# Designing a minibinder against a DUF1987 domain-containing protein

The target is a DUF1987 domain-containing protein from Bacteroidota.

Target sequence: MDIIILKETYDTPKVVLDKDKGIFEISGRSYPEDTAEFYIPILGWITEYVENANENTKFVFKMDYFNSSSYKPFLDILLKLSKLSAAGGNVQVEWYYKEGDWNVKEAGEEFAEIVDLSFTYKTFE

Starting binder: RRRLFRRNDERFERILEEAMDIIEEEIELYREINPDASEEELIDFFFDFAPEVVEYPISNNGDDDDDDDDEEYDEFLRYLFRRILRLIKNR

Backbone model:
Amino acid sequence: MDIIILKETYDTPKVVLDKDKGIFEISGRSYPEDTAEFYIPILGWITEYVENANENTKFVFKMDYFNSSSYKPFLDILLKLSKLSAAGGNVQVEWYYKEGDWNVKEAGEEFAEIVDLSFTYKTFE
Amino acid sequence: RRRLFRRNDERFERILEEAMDIIEEEIELYREINPDASEEELIDFFFDFAPEVVEYPISNNGDDDDDDDDEEYDEFLRYLFRRILRLIKNR
């Protein structure tokens, strides 16, 4: 399965999706000019991944910021992972937030209530 | 609920509540028409639909910075989406 590695830009996050190494990470800032264009290949990769997933999946969100348009793609990612978990896969989400950034933390908590996945919340500087 | 570093504006809260009244009514109607709709289907539809049917007039207190206008609207949409998530999950 092909690897996705996108480097962080000012308005798009770093993305690393590597099945063989078990690395699943989105980090940085998400404020893309064209949200659908940016996230479609990422969602497509995850759709393929969940059809033949690793026994354990740890998905990391480590966001400095994400805008309102990023909510739907984030939720879509999490819903695909939730279906994997419901089918018997071991799925964990690590949700990082900057110390004191309660908007990002609370968004993670609200996602977690919808998607029925195990979230671990961690702070970073 | 604590609202640190959030715009503490009675106007913001009123606009958000008016928007949620509209969205709640539309969700009820959607469920009547589509009684088998899943939570996922409702969220998918309403995240697209809500920004199309609600309005957030930008506060005009002499602040002409375009970045502030974009941030104010984005903050409103973030709170709107969070409210939609809670509404769909509880119903």

All structures and changes in binding described here come from computation, not from measurement.

## Trial 1: L77H

Replacing L77 with histidine in the binder's fourth helix is expected to hurt. The leucine rests against the target's S68, whereas the histidine only grazes it. A flat, polar ring probably fills this space less well than a branched hydrocarbon does. The starting design remains the incumbent.

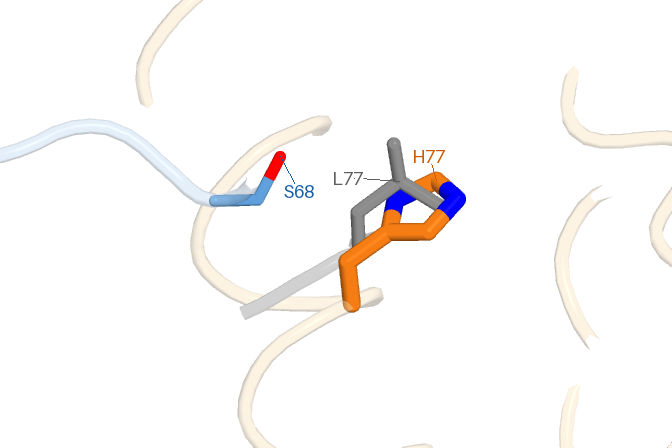
L77H beside the target's S68, with the old side chain in gray, the new one in orange and the target in blue. These views use one predicted model apiece and draw its polar contacts as dashes; the discussion ignores those that don't recur across predictions.

## Trial 2: E40F

With E40F, in the binder's third helix, predicted affinity increases sharply. The glutamate lies against the target's L79 and forms a salt bridge with its K83. Phenylalanine gives up that bridge but covers both L75 and L79. These target leucines offer a greasy surface, and burying it under a ring is plausibly worth more than an exposed ion pair.

The fourth helix adjusts too. The binder's R78, Y79 and R82 gain contact with the target's Y65, N103 and A107, respectively, while its L85 leaves the target's I114. The E40F design becomes the incumbent.

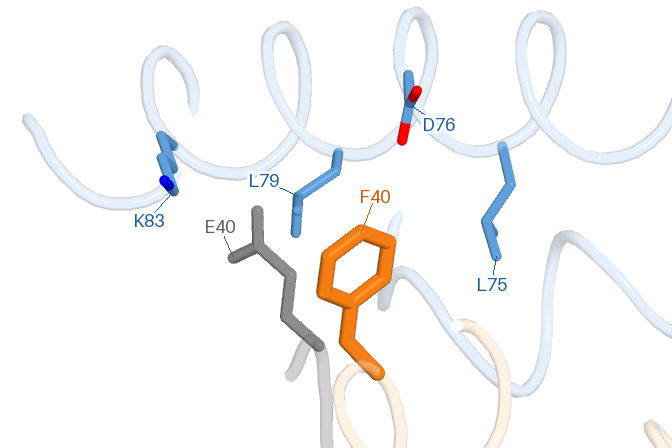
E40F with the target's L75, D76, L79 and K83.

## Trial 3: L85Y

L85Y, in the fourth helix, is predicted to be very damaging. In the incumbent, the leucine nestles against the target's E110 and F111. With tyrosine, the model cannot place the binder reliably, so there are no new contacts to inspect. The longer, stiffer side chain and its hydroxyl may not fit a space that suits leucine. L85 stays.

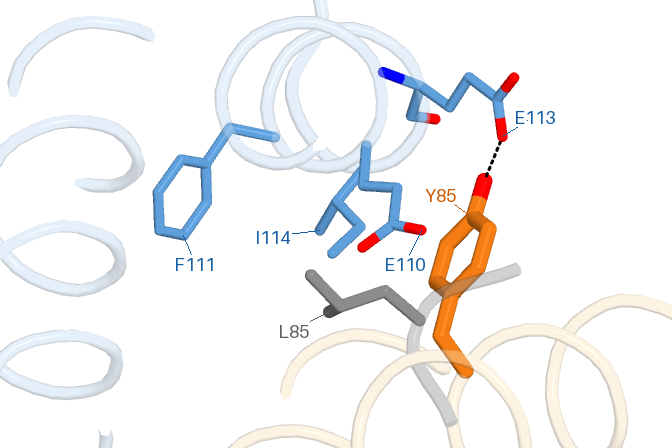
L85Y with the target's E110, F111, E113 and I114.

## Trial 4: F40L and R86E

Together, F40L in the third helix and R86E in the fourth cause a steep fall in predicted affinity. Beforehand, F40 covers the target's L75 and L79, and R86 makes a salt bridge with the target's E110. Afterward, no trustworthy binding arrangement emerges.

Leucine offers less hydrophobic surface than phenylalanine, and glutamate would face another negative charge. Either could be responsible, and this trial cannot separate them. Both are discarded.

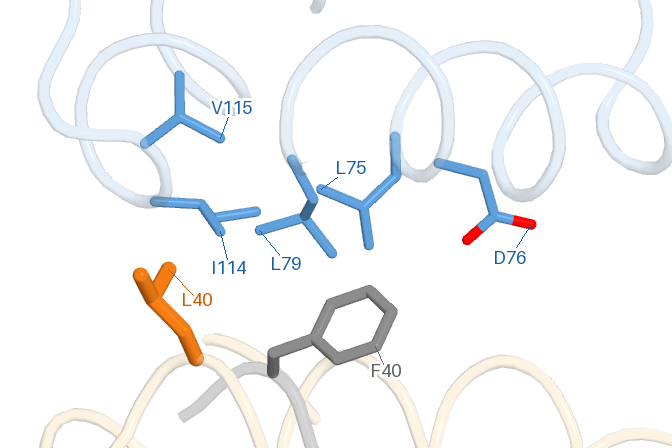
F40L with the target's L75, D76, L79, I114 and V115.

## Trial 5: Y79V and R82V

Putting valine at both Y79 and R82 in the fourth helix is expected to hurt badly. The binder's Y79 touches and hydrogen-bonds to the target's N103, a contact that V79 does not maintain. R82 stretches across the target's Y71, A107 and E110 and forms salt bridges with E106 and E110. V82 keeps only a touch on E110, and the binder's L85 also loses the target's F111.

Valine is short, uncharged and a relatively poor helix former, so several explanations fit, and the cost cannot be divided between the positions. The incumbent stands.

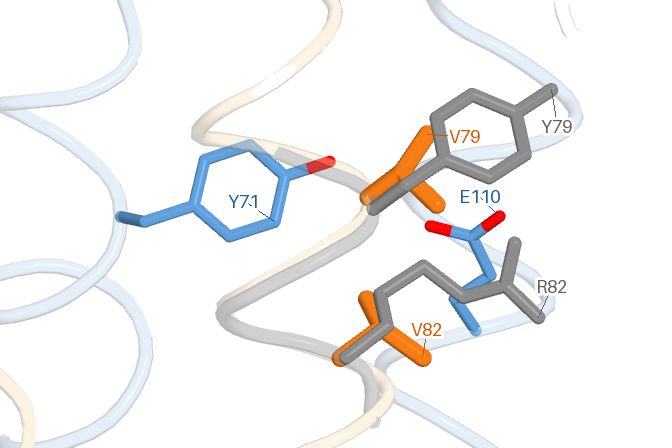
R82V and Y79V with the target's Y71 and E110, the old binder overlaid on the new pose.

## Trial 6: F47I

Predicted affinity decreases greatly when F47, in the third helix, becomes isoleucine. The ring lies against the target's Y71 and K72, but isoleucine finds no lasting partner on the target. The fourth helix also loosens, as the binder's Y79, R82 and L85 lose the target's N103, A107 and E110, respectively.

Hydrophobicity alone seems insufficient here. The position probably needs the reach and broad face of a ring, and F47 is retained.

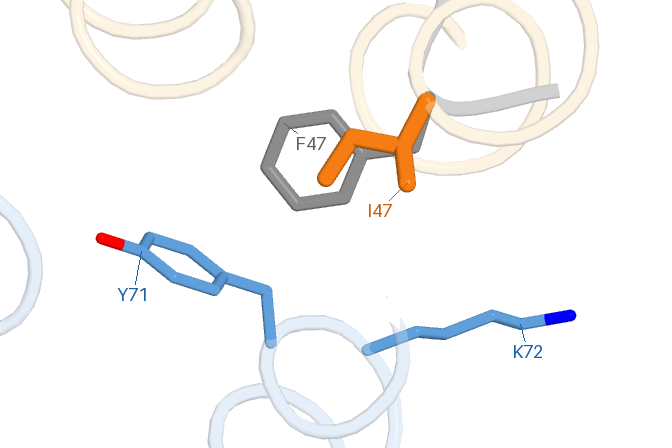
F47I with the target's Y71 and K72.

## Trial 7: Y79D

The fourth-helix substitution Y79D is predicted to be highly damaging. Aspartate loses the tyrosine's hydrogen bond and contact with the target's N103. The binder's L85 shifts from the target's E110 to I114, while its R82 and K89 lose the target's A107 and I114, respectively.

Aspartate is probably too short to stand in for tyrosine, and it brings negative charge toward an acidic part of the target. Because it is the only substitution, this trial shows that position 79 matters in its own right. The incumbent keeps Y79.

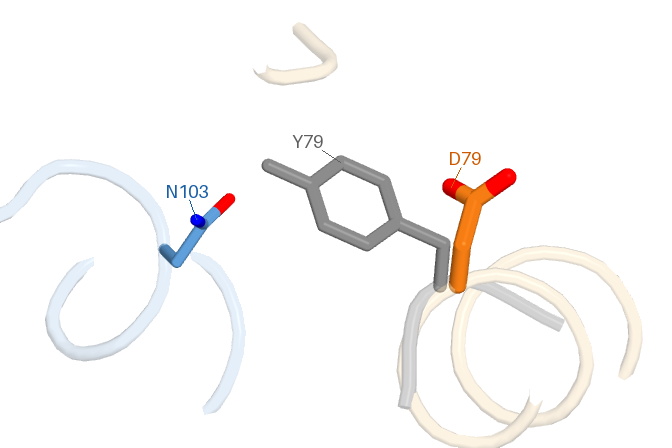
Y79D with the target's N103.

## Trial 8: R78Y and Y79K

Changing the fourth-helix neighbors R78 to tyrosine and Y79 to lysine lowers predicted affinity by a wide margin. R78 runs along the target's Y65, N67, S68 and Y71. Of these, Y78 keeps only Y71, though it adds a hydrogen bond to the backbone of the target's N103. K79 fails to take over the old tyrosine's hold on N103.

The binder also shifts on the target. Its I43 leaves I114, its R82 leaves A107, and its L85 trades E110 for Y71 and I114. Moving the tyrosine one position along apparently does not reproduce the original fit, although neither substitution can be blamed alone. Neither is carried forward.

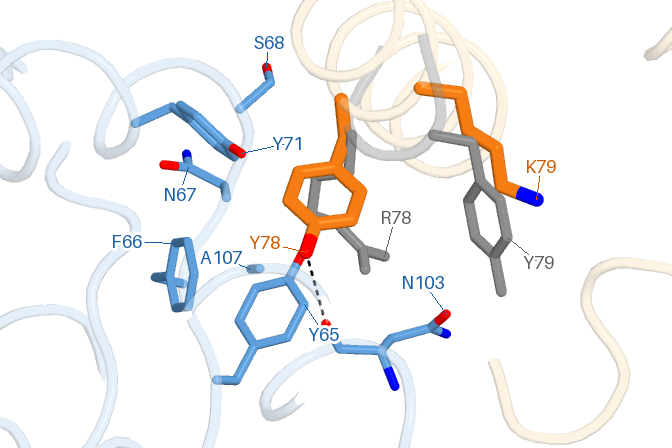
R78Y and Y79K with the target's Y65, F66, N67, S68, Y71, N103 and A107.

## Trial 9: L77E

Glutamate in place of the fourth helix's L77 is expected to hurt considerably. It keeps the leucine's contact with the target's S68 and even adds a hydrogen bond to it. Elsewhere, the binder's L85 gains the target's I114 and its R82 loses A107.

The local contacts do not explain the loss. One possibility is that this position is partly buried, so stripping water from a carboxylate costs more than the hydrogen bond returns. The leucine stays.

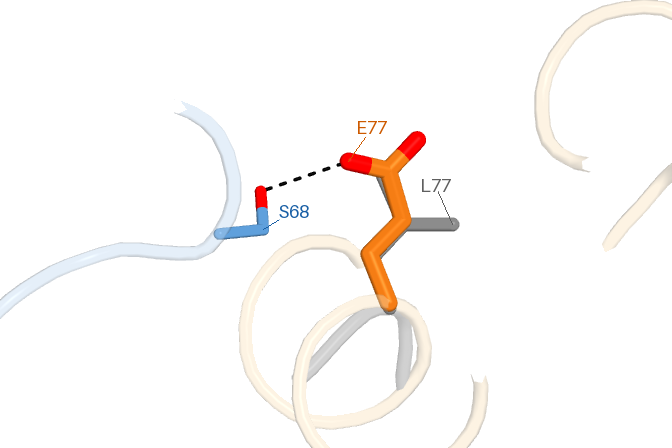
L77E with the target's S68.

## Trial 10: D74N

D74N, in the fourth helix, brings a large decrease in predicted affinity. The aspartate hydrogen-bonds to the target's Y65 and to both the side chain and backbone of S68, while leaning on N67. The asparagine version cannot be docked with any certainty.

The two residues are almost the same size, which points to chemistry. Both oxygens of a carboxylate accept hydrogen bonds, whereas asparagine swaps one for a donor and loses the charge. The target's hydroxyls and backbone NH here seem to call for the charged acceptor. D74 is kept.

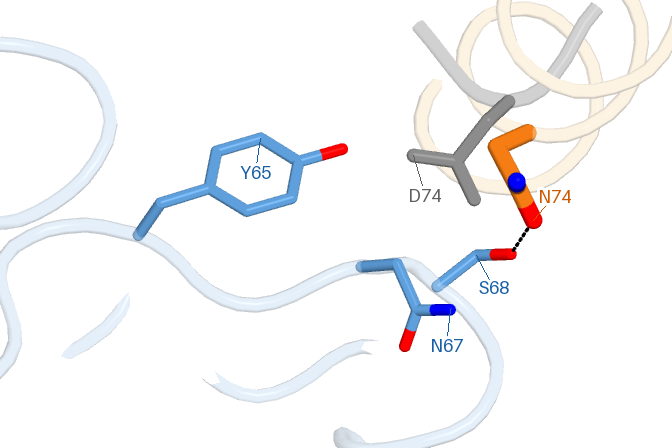
D74N with the target's Y65, N67 and S68.

## Trial 11: F40W and L77S

The pairing of F40W in the third helix with L77S in the fourth is predicted to be severely damaging. In the incumbent, these positions meet the target's L75 and L79 and its S68, respectively. The variant's placement is too uncertain to interpret.

Tryptophan could crowd the leucine patch, and serine could leave a gap beside S68. Since other polar replacements of L77 fare poorly alone, the result is no proof that position 40 rejects tryptophan. The incumbent is unchanged.

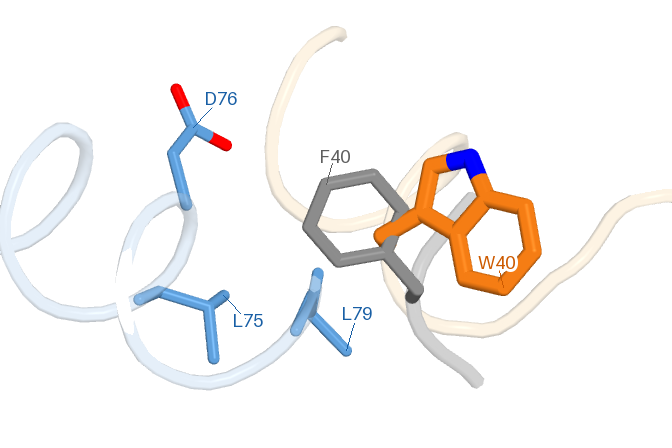
F40W with the target's L75, D76 and L79.

## Trial 12: L77N

Predicted affinity drops heavily with L77N in the fourth helix. Unlike leucine, asparagine hardly reaches the target's S68. The binder's Y79, R82 and L85 lose the target's N103, A107 and E110, respectively, and its D44 comes close to the target's similarly charged D76. New contacts from the binder's D74 to S68 and L85 to I114 do not appear to compensate.

Every replacement tried at position 77 is more polar than leucine. Leucine may help support the binder's own helices as well as cover S68, and it remains in place.

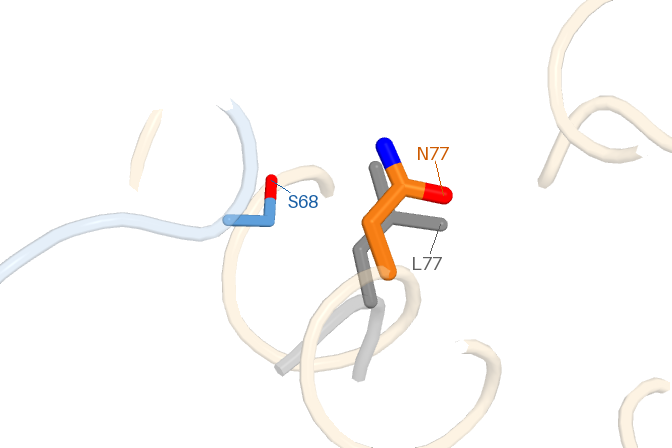
L77N with the target's S68.

## Trial 13: E39K

Reversing the charge in the third helix with E39K is predicted to be advantageous. The glutamate only brushes the target's I114, and the lysine has no consistent partner, so direct contact does not explain the gain. Longer-range electrostatics might, since the target carries E113 and D116 near I114.

Elsewhere, the binder's K89 exchanges a hydrogen bond to the backbone of the target's E113 for a salt bridge with that residue. The binder's R82 loses A107, and its D44 sits near the target's D76. E39K joins E40F in the new incumbent.

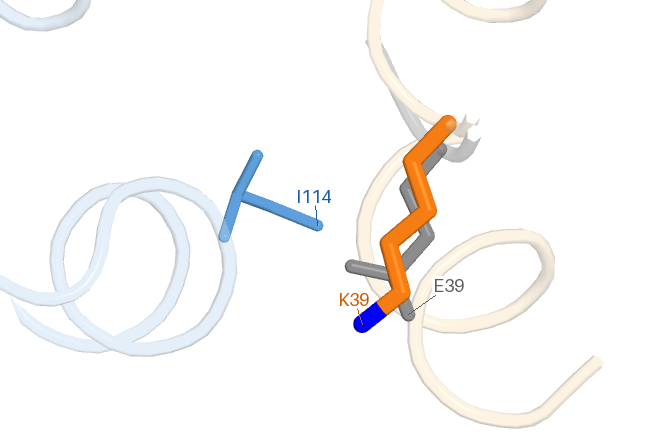
E39K with the target's I114.

## Trial 14: R86H

R86H, in the fourth helix, is predicted to be tolerated, with essentially no change in affinity. Arginine forms a salt bridge with the target's E110, while histidine stays against that residue and hydrogen-bonds to it. The binder's R82 turns from E110 toward the target's N103, E106 and A107, and its D44 moves away from the target's D76.

Hydrogen bonding therefore seems able to replace the ion pair at position 86. With no clear gain, the incumbent keeps its arginine.

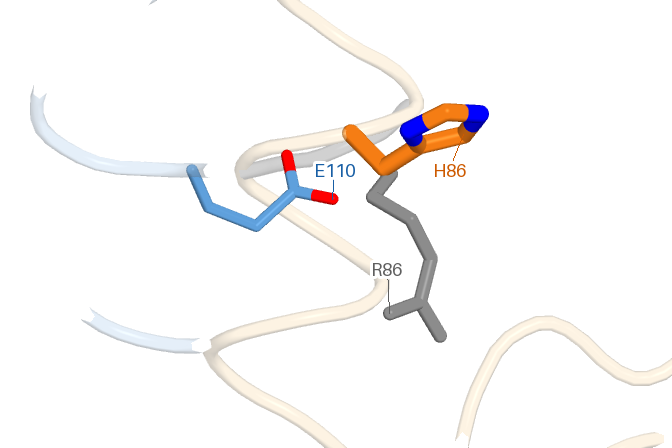
R86H with the target's E110.

## Trial 15: F81L

Trading the fourth helix's F81 for leucine is expected to hurt a great deal. The phenylalanine sits against the target's S68 and Y71, and without it the model finds no convincing complex. As at position 47, an aliphatic side chain appears to be a poor substitute for a ring next to the target's Y71, perhaps because it lacks the size and flat surface. F81 stays.

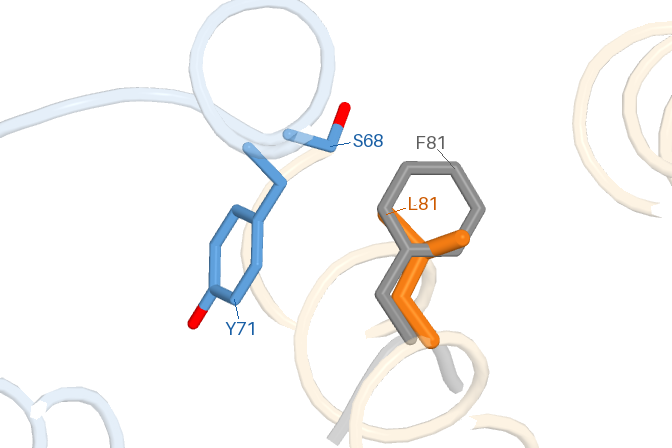
F81L with the target's S68 and Y71.

## Trial 16: D70A and R78Q

Predicted affinity increases when D70A and R78Q are made together in the fourth helix. Position 70 has no persistent target contact as either residue. At position 78, glutamine gives up the arginine's contact with the target's Y65 but keeps N67, S68 and Y71, and it adds hydrogen bonds to Y71 and the backbone of F66.

The binder's K39 now hydrogen-bonds to the backbone of the target's I114 and forms a salt bridge with D116, and R3 in the first helix settles against the target's E106. In exchange, the binder's F40 loses contact with I114, I43 loses L75, and R82 loses its salt bridge with E110.

Glutamine's amide looks well matched to this site, but alanine could also help by stabilizing the helix and easing repulsion in a very acidic stretch of the binder. The credit cannot be assigned, and both substitutions enter the incumbent.

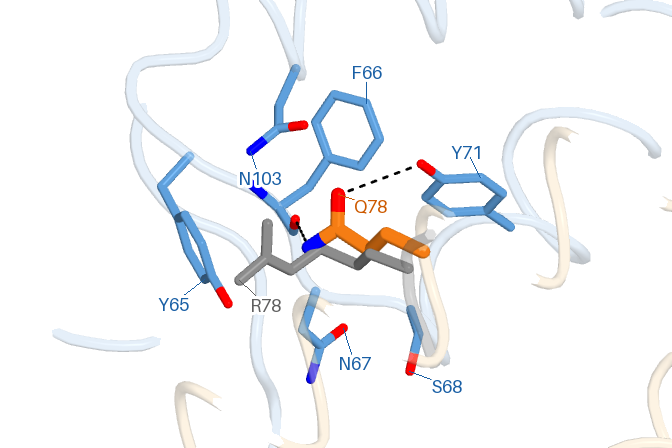
R78Q with the target's Y65, F66, N67, S68, Y71 and N103.

## Trial 17: L4F

L4F, in the binder's first helix, leaves predicted affinity about where it was. Leucine has no regular contact with the target, whereas phenylalanine reaches the target's D101. Meanwhile, the binder's R3 loses its contact and salt bridge with the target's E106. The changes may offset each other, or both may matter little. The substitution is not adopted.

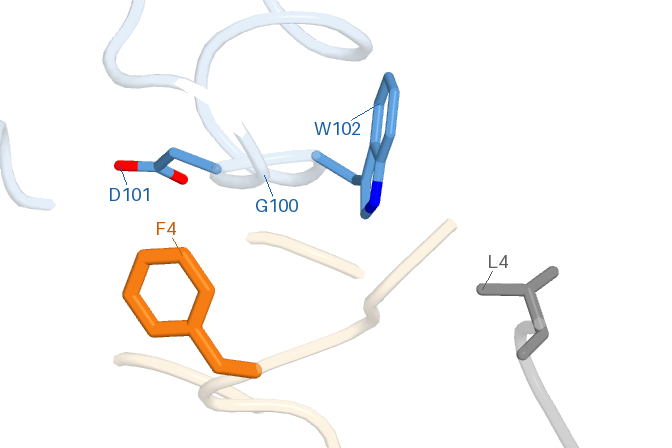
L4F with the target's G100, D101 and W102, the old binder overlaid on the new pose.

## Trial 18: R3N and L4F

Combining R3N with L4F in the first helix is expected neither to help nor to hurt. Asparagine loses the arginine's contact and salt bridge with the target's E106, and this time F4 stays clear of the target, as L4 does. That the bridge can go with so little effect suggests this end of the binder is peripheral. The incumbent carries on unchanged.

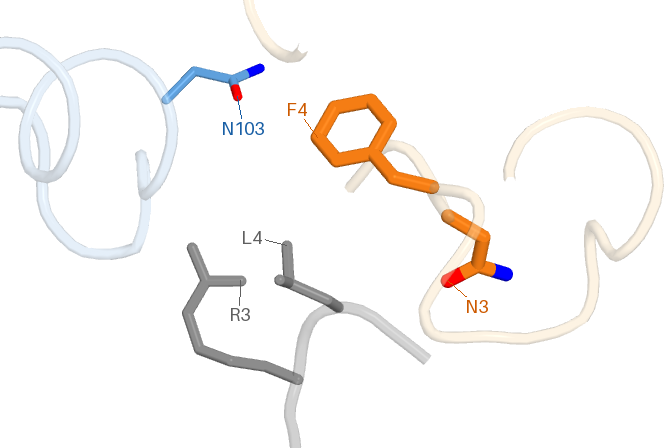
R3N and L4F with the target's N103, the old binder overlaid on the new pose.

## Trial 19: F47W and K89R

F47W in the third helix and K89R in the fourth are jointly predicted to be damaging. Tryptophan keeps the phenylalanine's contacts with the target's Y71 and L75 and adds K72. R89 still touches the target's E113, but it forms its salt bridge with E110, where K89 pairs with E113. The binder's R3 also lets go of the target's E106.

These contacts offer no clear explanation. The larger ring may strain the fit, or the arginine may compete with the binder's R86 for E110. Both substitutions are dropped.

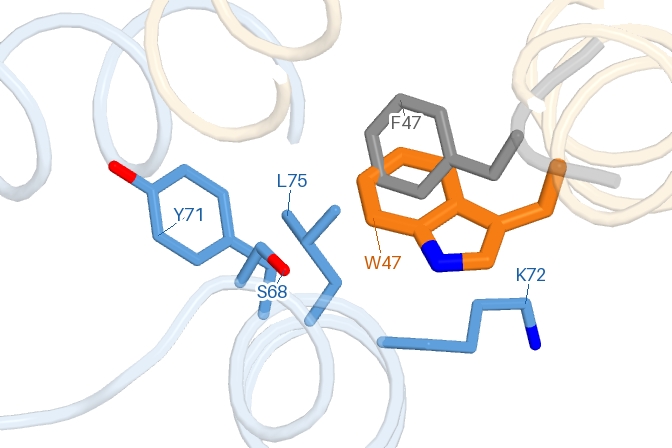
F47W with the target's S68, Y71, K72 and L75.

## The final design

The best design is the one from trial 16, carrying E39K, E40F, D70A and R78Q. It is predicted to bind far better than the starting design, and its interface is modelled with confidence.

Final binder: RRRLFRRNDERFERILEEAMDIIEEEIELYREINPDASKFELIDFFFDFAPEVVEYPISNNGDDDDDDDAEEYDEFLQYLFRRILRLIKNR

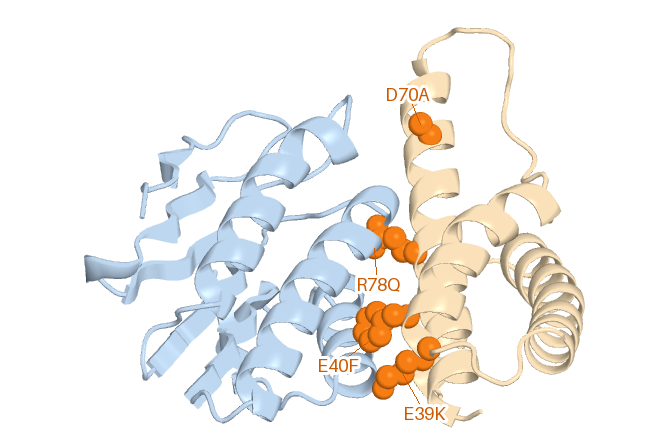
The final complex, with the target in pale blue, the binder in pale orange and the side chains that differ from the start as orange spheres.

## What this target wants from a binder

The predictions favor a hydrophobic center built from the binder's third and fourth helices. Phenylalanine at position 40 covers the target's L79 and V115 in the final model, and phenylalanines at 47 and 81 both meet the target's Y71. Leucine suits position 77, against the target's S68, and position 85, against its L75 and F111. The binder's I43, which touches the target's K72 and I114, and D44, which pairs with K72, are untested.

Around the target's Y65 to Y71, the predictions favor precise hydrogen bonding. That means aspartate at binder position 74 and probably glutamine at 78, though the latter is tested only alongside D70A. Tyrosine is preferred at binder position 79, even though its contact with N103 is absent from the final model.

Along the target's acidic edge, positive side chains are favored. The binder's K39 meets D116, R82 meets E106, R86 meets E110 and K89 meets E113. Of these, only K39 is shown to help by a single substitution, and histidine does about as well at 86. Positions 3 and 4 appear flexible.

The predictions argue against aliphatic replacements for the rings at 47 and 81, tyrosine at 85, polar residues at 77, aspartate at 79 and even the conservative asparagine at 74. An extra contact does not guarantee a gain, and the side chains that fare best seem to be those matching both the shape and the polarity of the surface they cover.